# Fitting a helical minibinder to ribosomal protein uS19

How can a small protein cover an oily patch while accommodating the charges around it? That is the problem posed by this site on small ribosomal subunit protein uS19 from Clostridium kluyveri, where nonpolar rings lie among acidic side chains, basic side chains and loop backbone.

Target sequence: MSRSVKKGPYVQESLLKKINELNKKGEKKVIKTWSRSSTIFPQMIGHTIAVHDGRKHVPVYISEDMVGHKLGEFALTRTYRGHVNKTEKTTRVSR

Starting binder, 65 residues: PSLFEALRELIEMLARGELSDIEVRGLVKLARRIREQIDDPDDLREIRRLMREVRRLIEERRRRQ

Co-folded model of the target and the binder:
């Protein structure tokens, strides 16, 4: 029973570096990332991050309420159709 | 960097007055999310200490406003 929960310090270093650089310059450029598991940080608020959904980068505008969530929560995979809102339920058991 | 390192950097920015009000609220939410992911007792102690420091700094900031 010691299966560890998927967790730990997870934010892609290059993503944070790019955000911090843009904030220093006062610029808002769209940043592409494949890191769906990166945690959304306060410095990202107001930026648009293009998050890969398994096929293409989906632009995601970061708002205050999204901080602390993972980027992948807002770039849902395109192959799962239907009305969203219940797509990523935690009741899904892997394995 | 680890979430802990990134969180500490944010707290330093808060102390230097470099965060907007929106970012300060985001810092609180981030710290809570990090705490929820921690199982190690030493890390729990550290995140609790950091969250107390955040609260203190926010109160000082509000007194200046």
């Amino acid at each position: 029973m010691s299966r560890s929960v998927k967790k730990g310090p997870y934010v892609q270093e290059s993503l944070l570096k790019k955000i911090n650089e843009l904030n220093k310059k006062g610029e808002k450029k769209v940043i592409k990332t494949w890191s769906r598991s990166s945690t959304i940080f306060p410095q990202m608020i107001g930026h648009t991050i293009a998050v890969h959904d398994g096929r293409k980068h989906v632009p995601v505008y970061i708002s205050e309420d999204m901080v602390g969530h993972k980027l992948g929560e807002f770039a849902l995979t395109r192959t799962y159709r239907g009305h969203v809102n219940k797509t990523e339920k935690t009741t899904r058991v892997s394995r | 960097p680890s979430l802990f390192e990134a969180l500490r950097e944010l707290i330093e920015m808060l102390a230097r007055g470099e965060l907007s009000d929106i970012e300060v609220r985001g810092l609180v939410k981030l710290a809570r999310r990090i705490r929820e992911q921690i199982d190690d007792p030493d890390d729990l102690r550290e995140i609790r200490r950091l969250m107390r420091e955040v609260r203190r700094l926010i109160e000082e900031r509000r007194r200046r406003q």

Target residues are always labelled as such; all others are the binder's. At the start, L3, A6 and L10 on helix 1 join L30 on helix 2 around target F41. I22 meets target I45, while R25 pairs with target E64 and K29 with target E64 and D65.

All structures and outcomes here are computed predictions about the interface, not measurements. Each variant is built from the running best, and its swaps carry forward only if it improves on that design.

## E23V and Q37W

Q: True or false: E23V with Q37W would favor binding over the starting design.

A: False; predicted binding is about the same. On helix 2, valine keeps glutamate's contact with target P42. Tryptophan reaches target P9, T39 and G68, where glutamine only grazed target G8, yet the added surface brings no net benefit.

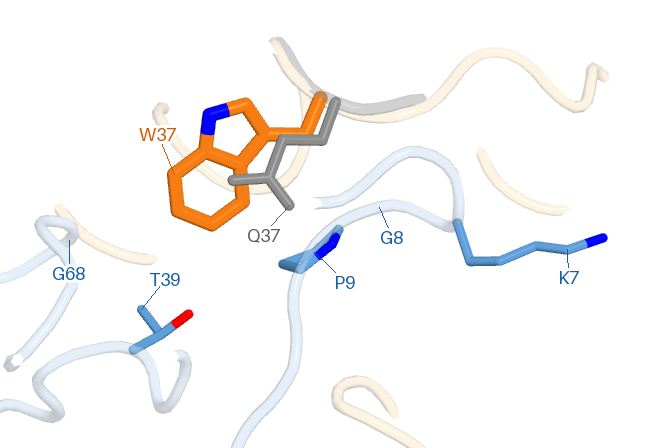
Q37W, with the old side chain gray, the new one orange, and target residues including P9, T39 and G68 blue. The close-ups each come from a single predicted structure, whose polar contacts are dashed; the text follows the consensus of the predictions, so the two can differ.

## K29R and A31Q

Q: Do K29R and A31Q raise, lower or preserve binding?

A: They raise predicted binding, making this the running best. On helix 2, R29 keeps the salt bridge to target D65, trades the one to target E64 for a backbone hydrogen bond, and touches target V67. Position 31 has no steady contact before or after, so arginine's broad, hydrogen-bonding tip is the likelier contributor.

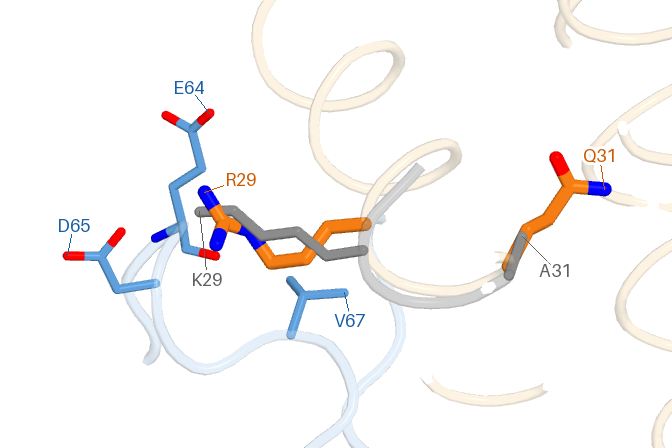
K29R and A31Q, with target E64, D65 and V67.

## L3F and A6I

Q: Would L3F with A6I strengthen the binder's grip?

A: No, the modelled grip stays roughly where it was. F3 keeps target P9 but exchanges target F41 for target G8. I6 holds target F41 and adds target L16. Gains and losses from these larger side chains may cancel.

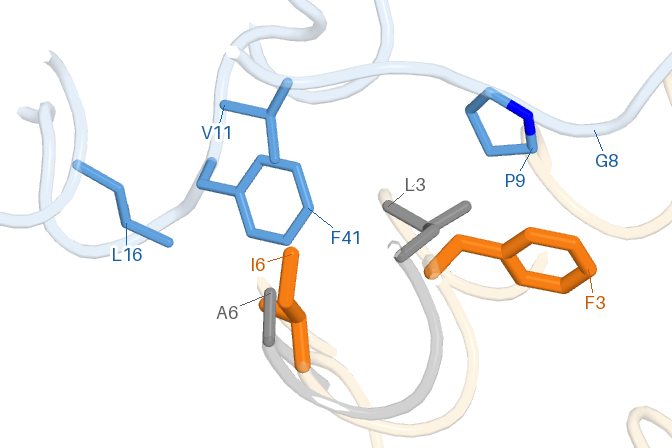
L3F and A6I, with target G8, P9, L16 and F41.

## R33S and I34M

Q: True or false: R33S with I34M would favor binding over the running best.

A: False; computed binding hardly moves. On helix 2, serine gives up arginine's hydrogen bonds to target V67 and H69 but finds one to the backbone of target G68. M34 still meets target P9. A long cation appears dispensable at position 33.

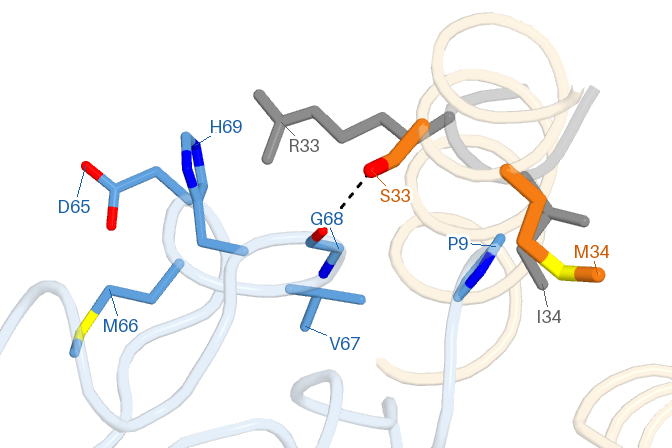
R33S and I34M, with target P9, V67, G68 and H69.

## G26A and I38V

Q: Is binding raised, lowered or preserved by G26A and I38V?

A: Preserved, by prediction. The new methyl on helix 2 rests against target P42, which glycine only brushed, and loop residue V38 gains target P9. Losses elsewhere, including I22 against target I45, may offset this.

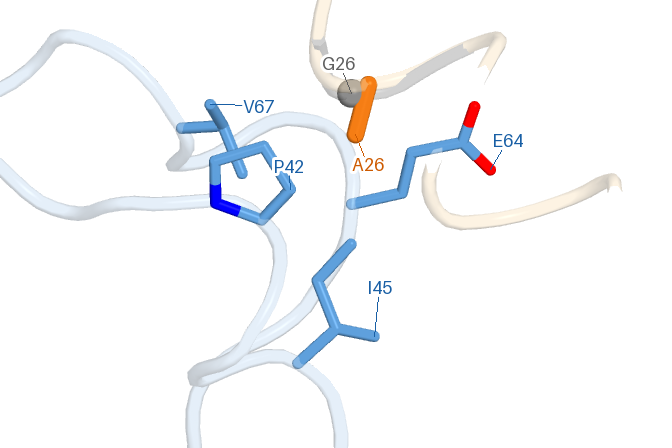
G26A, with target P42, I45, E64 and V67.

## P1I and R25Y

Q: Would P1I with R25Y tighten the grip?

A: No, the predicted grip is far weaker. The first residue shifts from target Y10 to target V11, Q12 and E13. On helix 2, tyrosine loses arginine's salt bridge to target E64 and finds no steady partner. That lost charge pair is a plausible cause, though neither swap is tested alone.

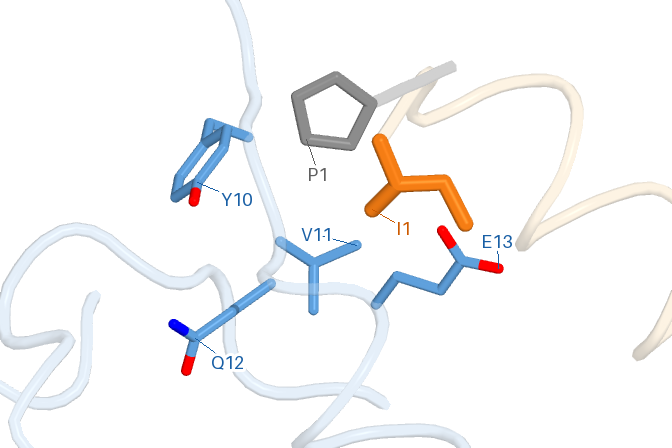
P1I, with target Y10, V11, Q12 and E13.

## L30F and I34L

Q: True or false: L30F with I34L would favor binding.

A: False; the pair is predicted to disfavor it strongly. F30 adds target P9 and V67 to leucine's contacts, and L34 keeps target P9. However, L3 loses target F41, E23 loses target P42 and R29 loses target V67. The ring may win its contacts by displacing its neighbors.

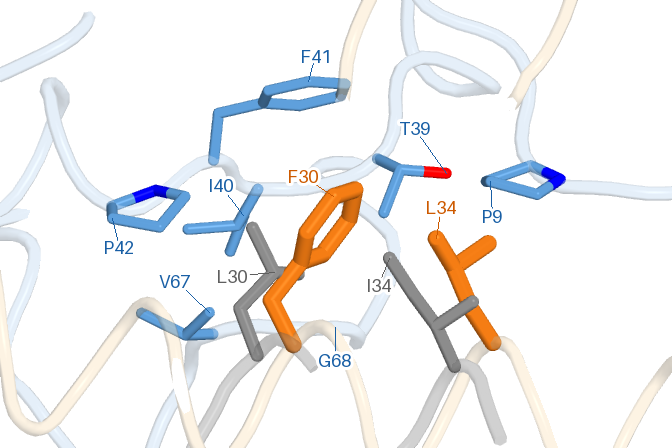
L30F and I34L, with target P9, F41, P42 and V67.

## I22V and E23L

Q: Do I22V and E23L raise, lower or preserve binding?

A: They lower predicted binding sharply. Previously, I22 lay against target I45 and E64, and E23 against target P42. With these helix 2 swaps the binder cannot be placed reliably, so there are no new contacts to explain the result.

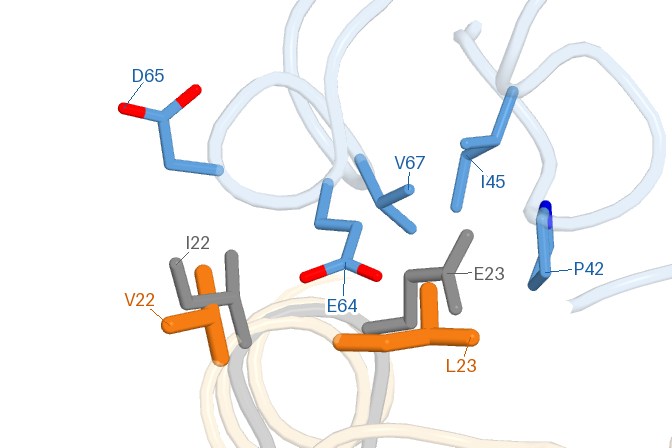
I22V and E23L, with the old binder overlaid on the new pose beside target P42, I45 and E64.

## L3I and I34V

Q: Would L3I with I34V strengthen the hold on the target?

A: Yes, modelled binding strengthens, and both swaps join the running best. I3 retains target P9 and F41 and adds target Y10 and V11, while the smaller V34 still reaches target P9. Side chains that branch near the backbone may fit this loop better, though the credit cannot be divided.

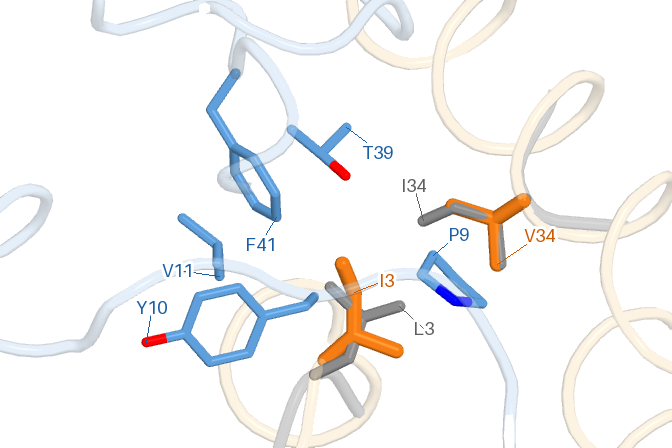
L3I and I34V, with target P9, Y10, V11 and F41.

## D39E and L50Q

Q: True or false: D39E with L50Q would favor binding over the running best.

A: False; expected binding is essentially unaffected. Neither loop position 39 nor position 50 on helix 3 touches the target steadily, before or after, which fits the unchanged result.

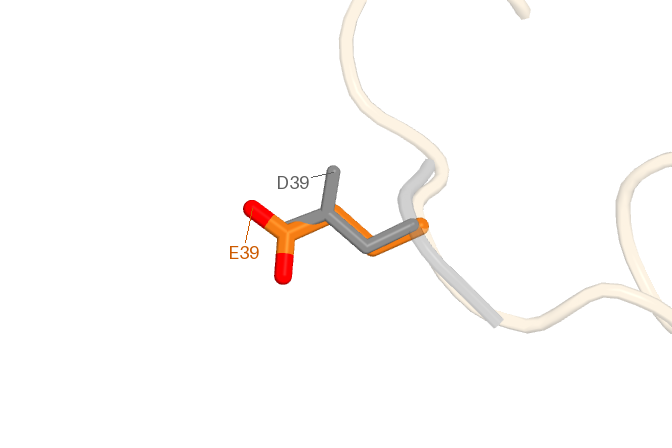
D39E, with no target residue near enough to draw.

## I38V and D39E

Q: Do I38V and D39E raise, lower or preserve binding?

A: They preserve it in the model. Position 38 stays without a steady partner, while the longer acid at 39 now forms a salt bridge with target K6. Other contacts slip, including L10 with target Q43, perhaps cancelling the gain.

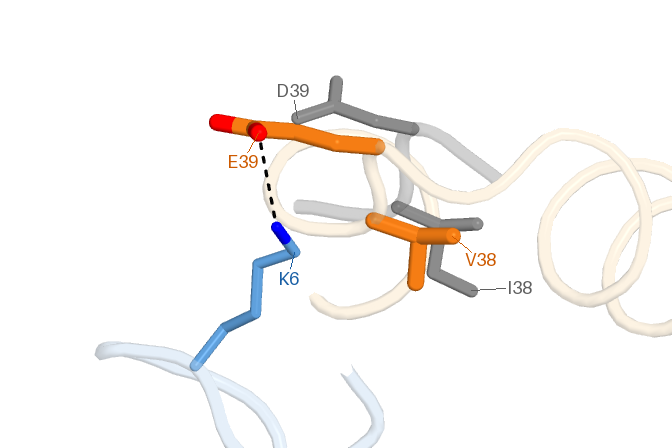
I38V and D39E, with target K6.

## I3L and L30W

Q: Would I3L with L30W strengthen the grip?

A: No, the computed grip weakens greatly. Returning to leucine gives up target Y10 and V11. W30 keeps target F41 and adds target P42 and V67, but E23 and R29 lose those same partners. As with F30, crowding is a reasonable inference.

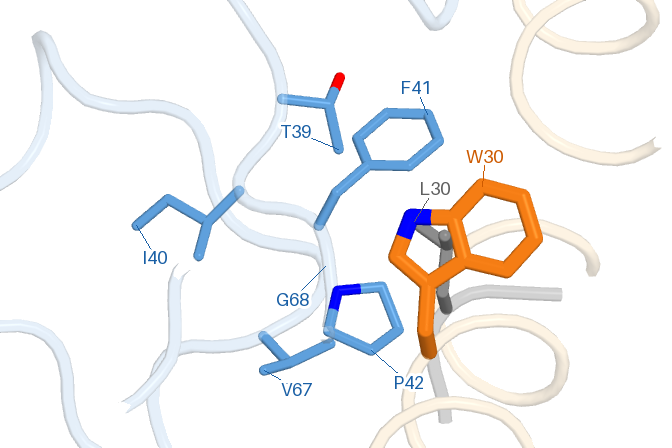
L30W, with target F41, P42 and V67.

## I22H and Q37F

Q: True or false: I22H with Q37F would favor binding.

A: False; predicted binding is far poorer. Histidine only skims target I45 and E64, where isoleucine sat closely, while F37 keeps target P9. Since tryptophan was tolerated at 37 earlier, suspicion falls on the more polar ring at 22.

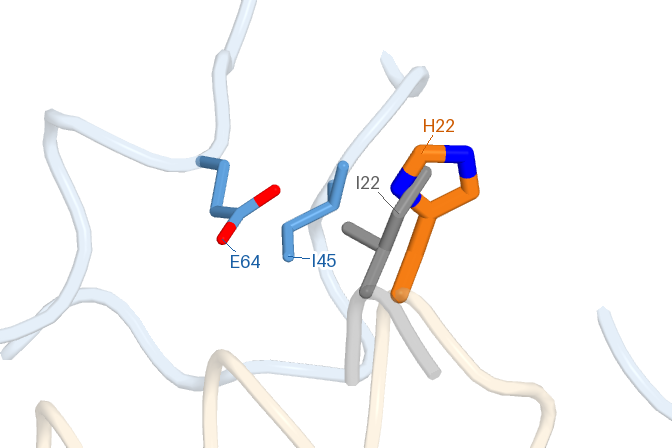
I22H, with target I45 and E64.

## E23S and Q37V

Q: Is binding raised, lowered or preserved by E23S and Q37V?

A: Lowered, by prediction. Serine scarcely reaches target P42, V37 keeps target P9, and R33 loses target H69. Valine was tolerated at 23, so the loss of carbon against target P42 may matter more than the loss of charge, though Q37V could share the blame.

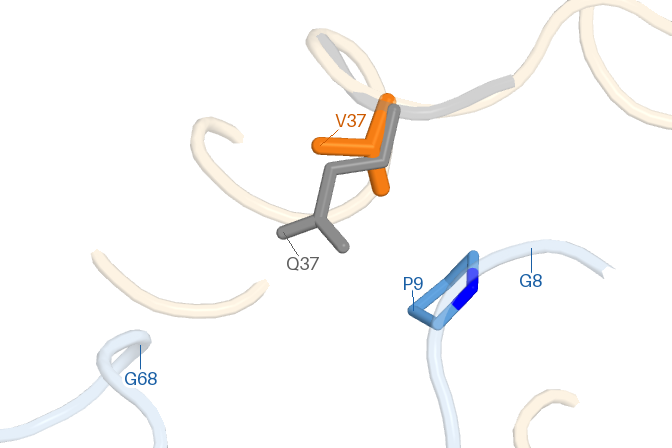
Q37V, with target G8, P9 and G68.

## G26A and R33K

Q: Would G26A with R33K tighten the hold?

A: No, modelled binding stays about level. A26 makes closer contact with target P42 and V67. Lysine keeps target G68 but drops arginine's hydrogen bonds to target V67 and H69, again suggesting that these bonds are replaceable.

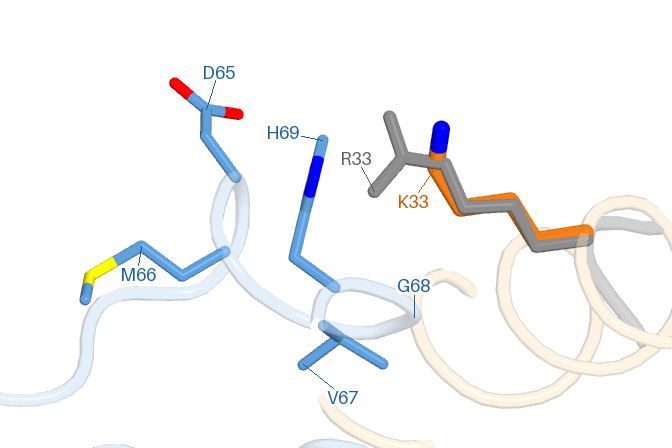
R33K, with target V67, G68 and H69.

## I3A and R25E

Q: True or false: I3A with R25E would favor binding.

A: False; the pair is expected to disfavor it. A3 gains a backbone hydrogen bond with target P9 but loses target Y10 and V11. E25 puts a negative charge beside target E64, where there was a salt bridge. Both lost packing and repulsion could contribute.

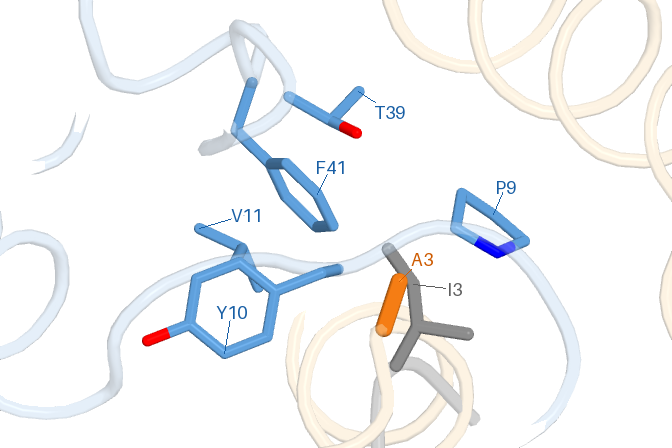
I3A, with target P9, Y10, V11 and F41.

## L30W and R33L

Q: Do L30W and R33L raise, lower or preserve binding?

A: They lower computed binding steeply. L30 had touched target F41, and R33 had hydrogen-bonded to target V67 and H69. The variant has no dependable placement, so its contacts cannot be read, but the result fits the earlier trouble with rings at 30.

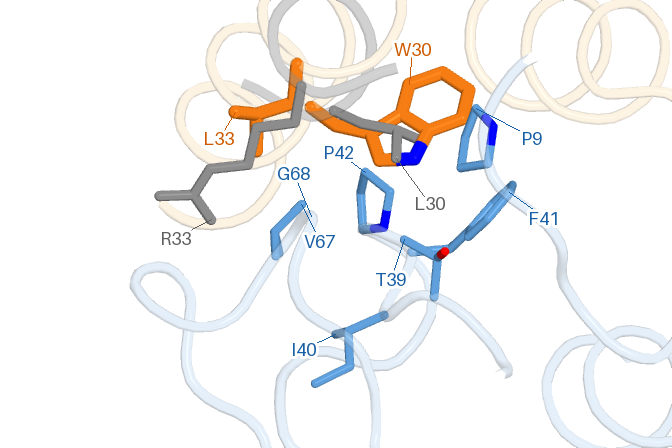
L30W and R33L, with target F41, P42, V67 and G68.

## L7I and D39E

Q: Would L7I with D39E strengthen the grip?

A: Yes, predicted binding strengthens slightly, and both swaps are kept. On helix 1, I7 settles against target F41, which leucine only grazed, and E39 pairs with target K6. Two earlier variants containing D39E brought no gain, hinting that L7I helps.

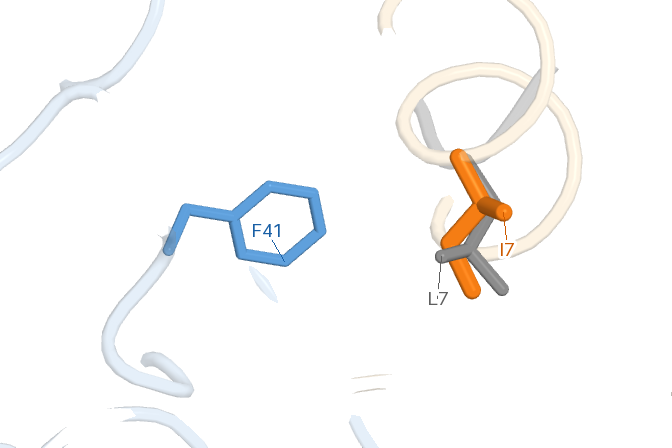
L7I, with target F41.

## The overall best design

The best design carries L3I, L7I, K29R, A31Q, I34V and D39E. It is predicted to bind far better than the start, with a confidently modelled interface.

Final binder: PSIFEAIRELIEMLARGELSDIEVRGLVRLQRRVREQIEDPDDLREIRRLMREVRRLIEERRRRQ

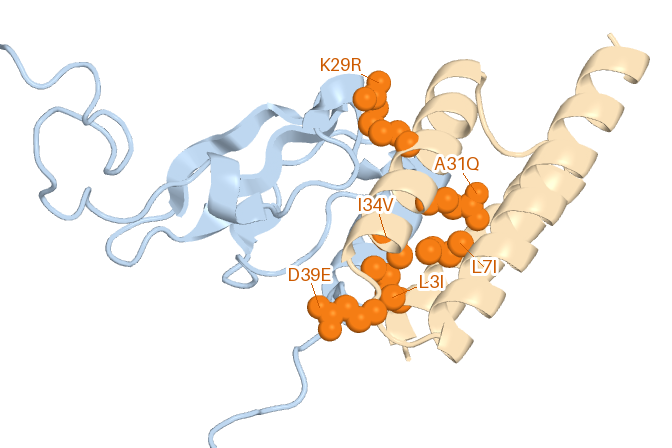
The whole final complex, with the target pale blue, the binder pale orange and the changed side chains as orange spheres.

## What this target wants from a binder

The predictions favor a core of aliphatic side chains: I3, A6, I7, L10 and L30 around target F41, V34 against target P9, and I22 against target I45. Around that core they favor complementary charges, with arginines at 25 and 29 facing target E64 and D65 and, less certainly, glutamate at 39 facing target K6. Position 23 seems to need enough carbon to reach target P42, while position 33 tolerates serine or lysine in place of arginine.

Because the swaps come in pairs, these assignments remain inferences. The predictions argue most consistently against aromatic rings at 30, valine or histidine at 22, and removing the positive charge at 25. They favor side chains that fit beside their neighbors over those that simply touch more of the target.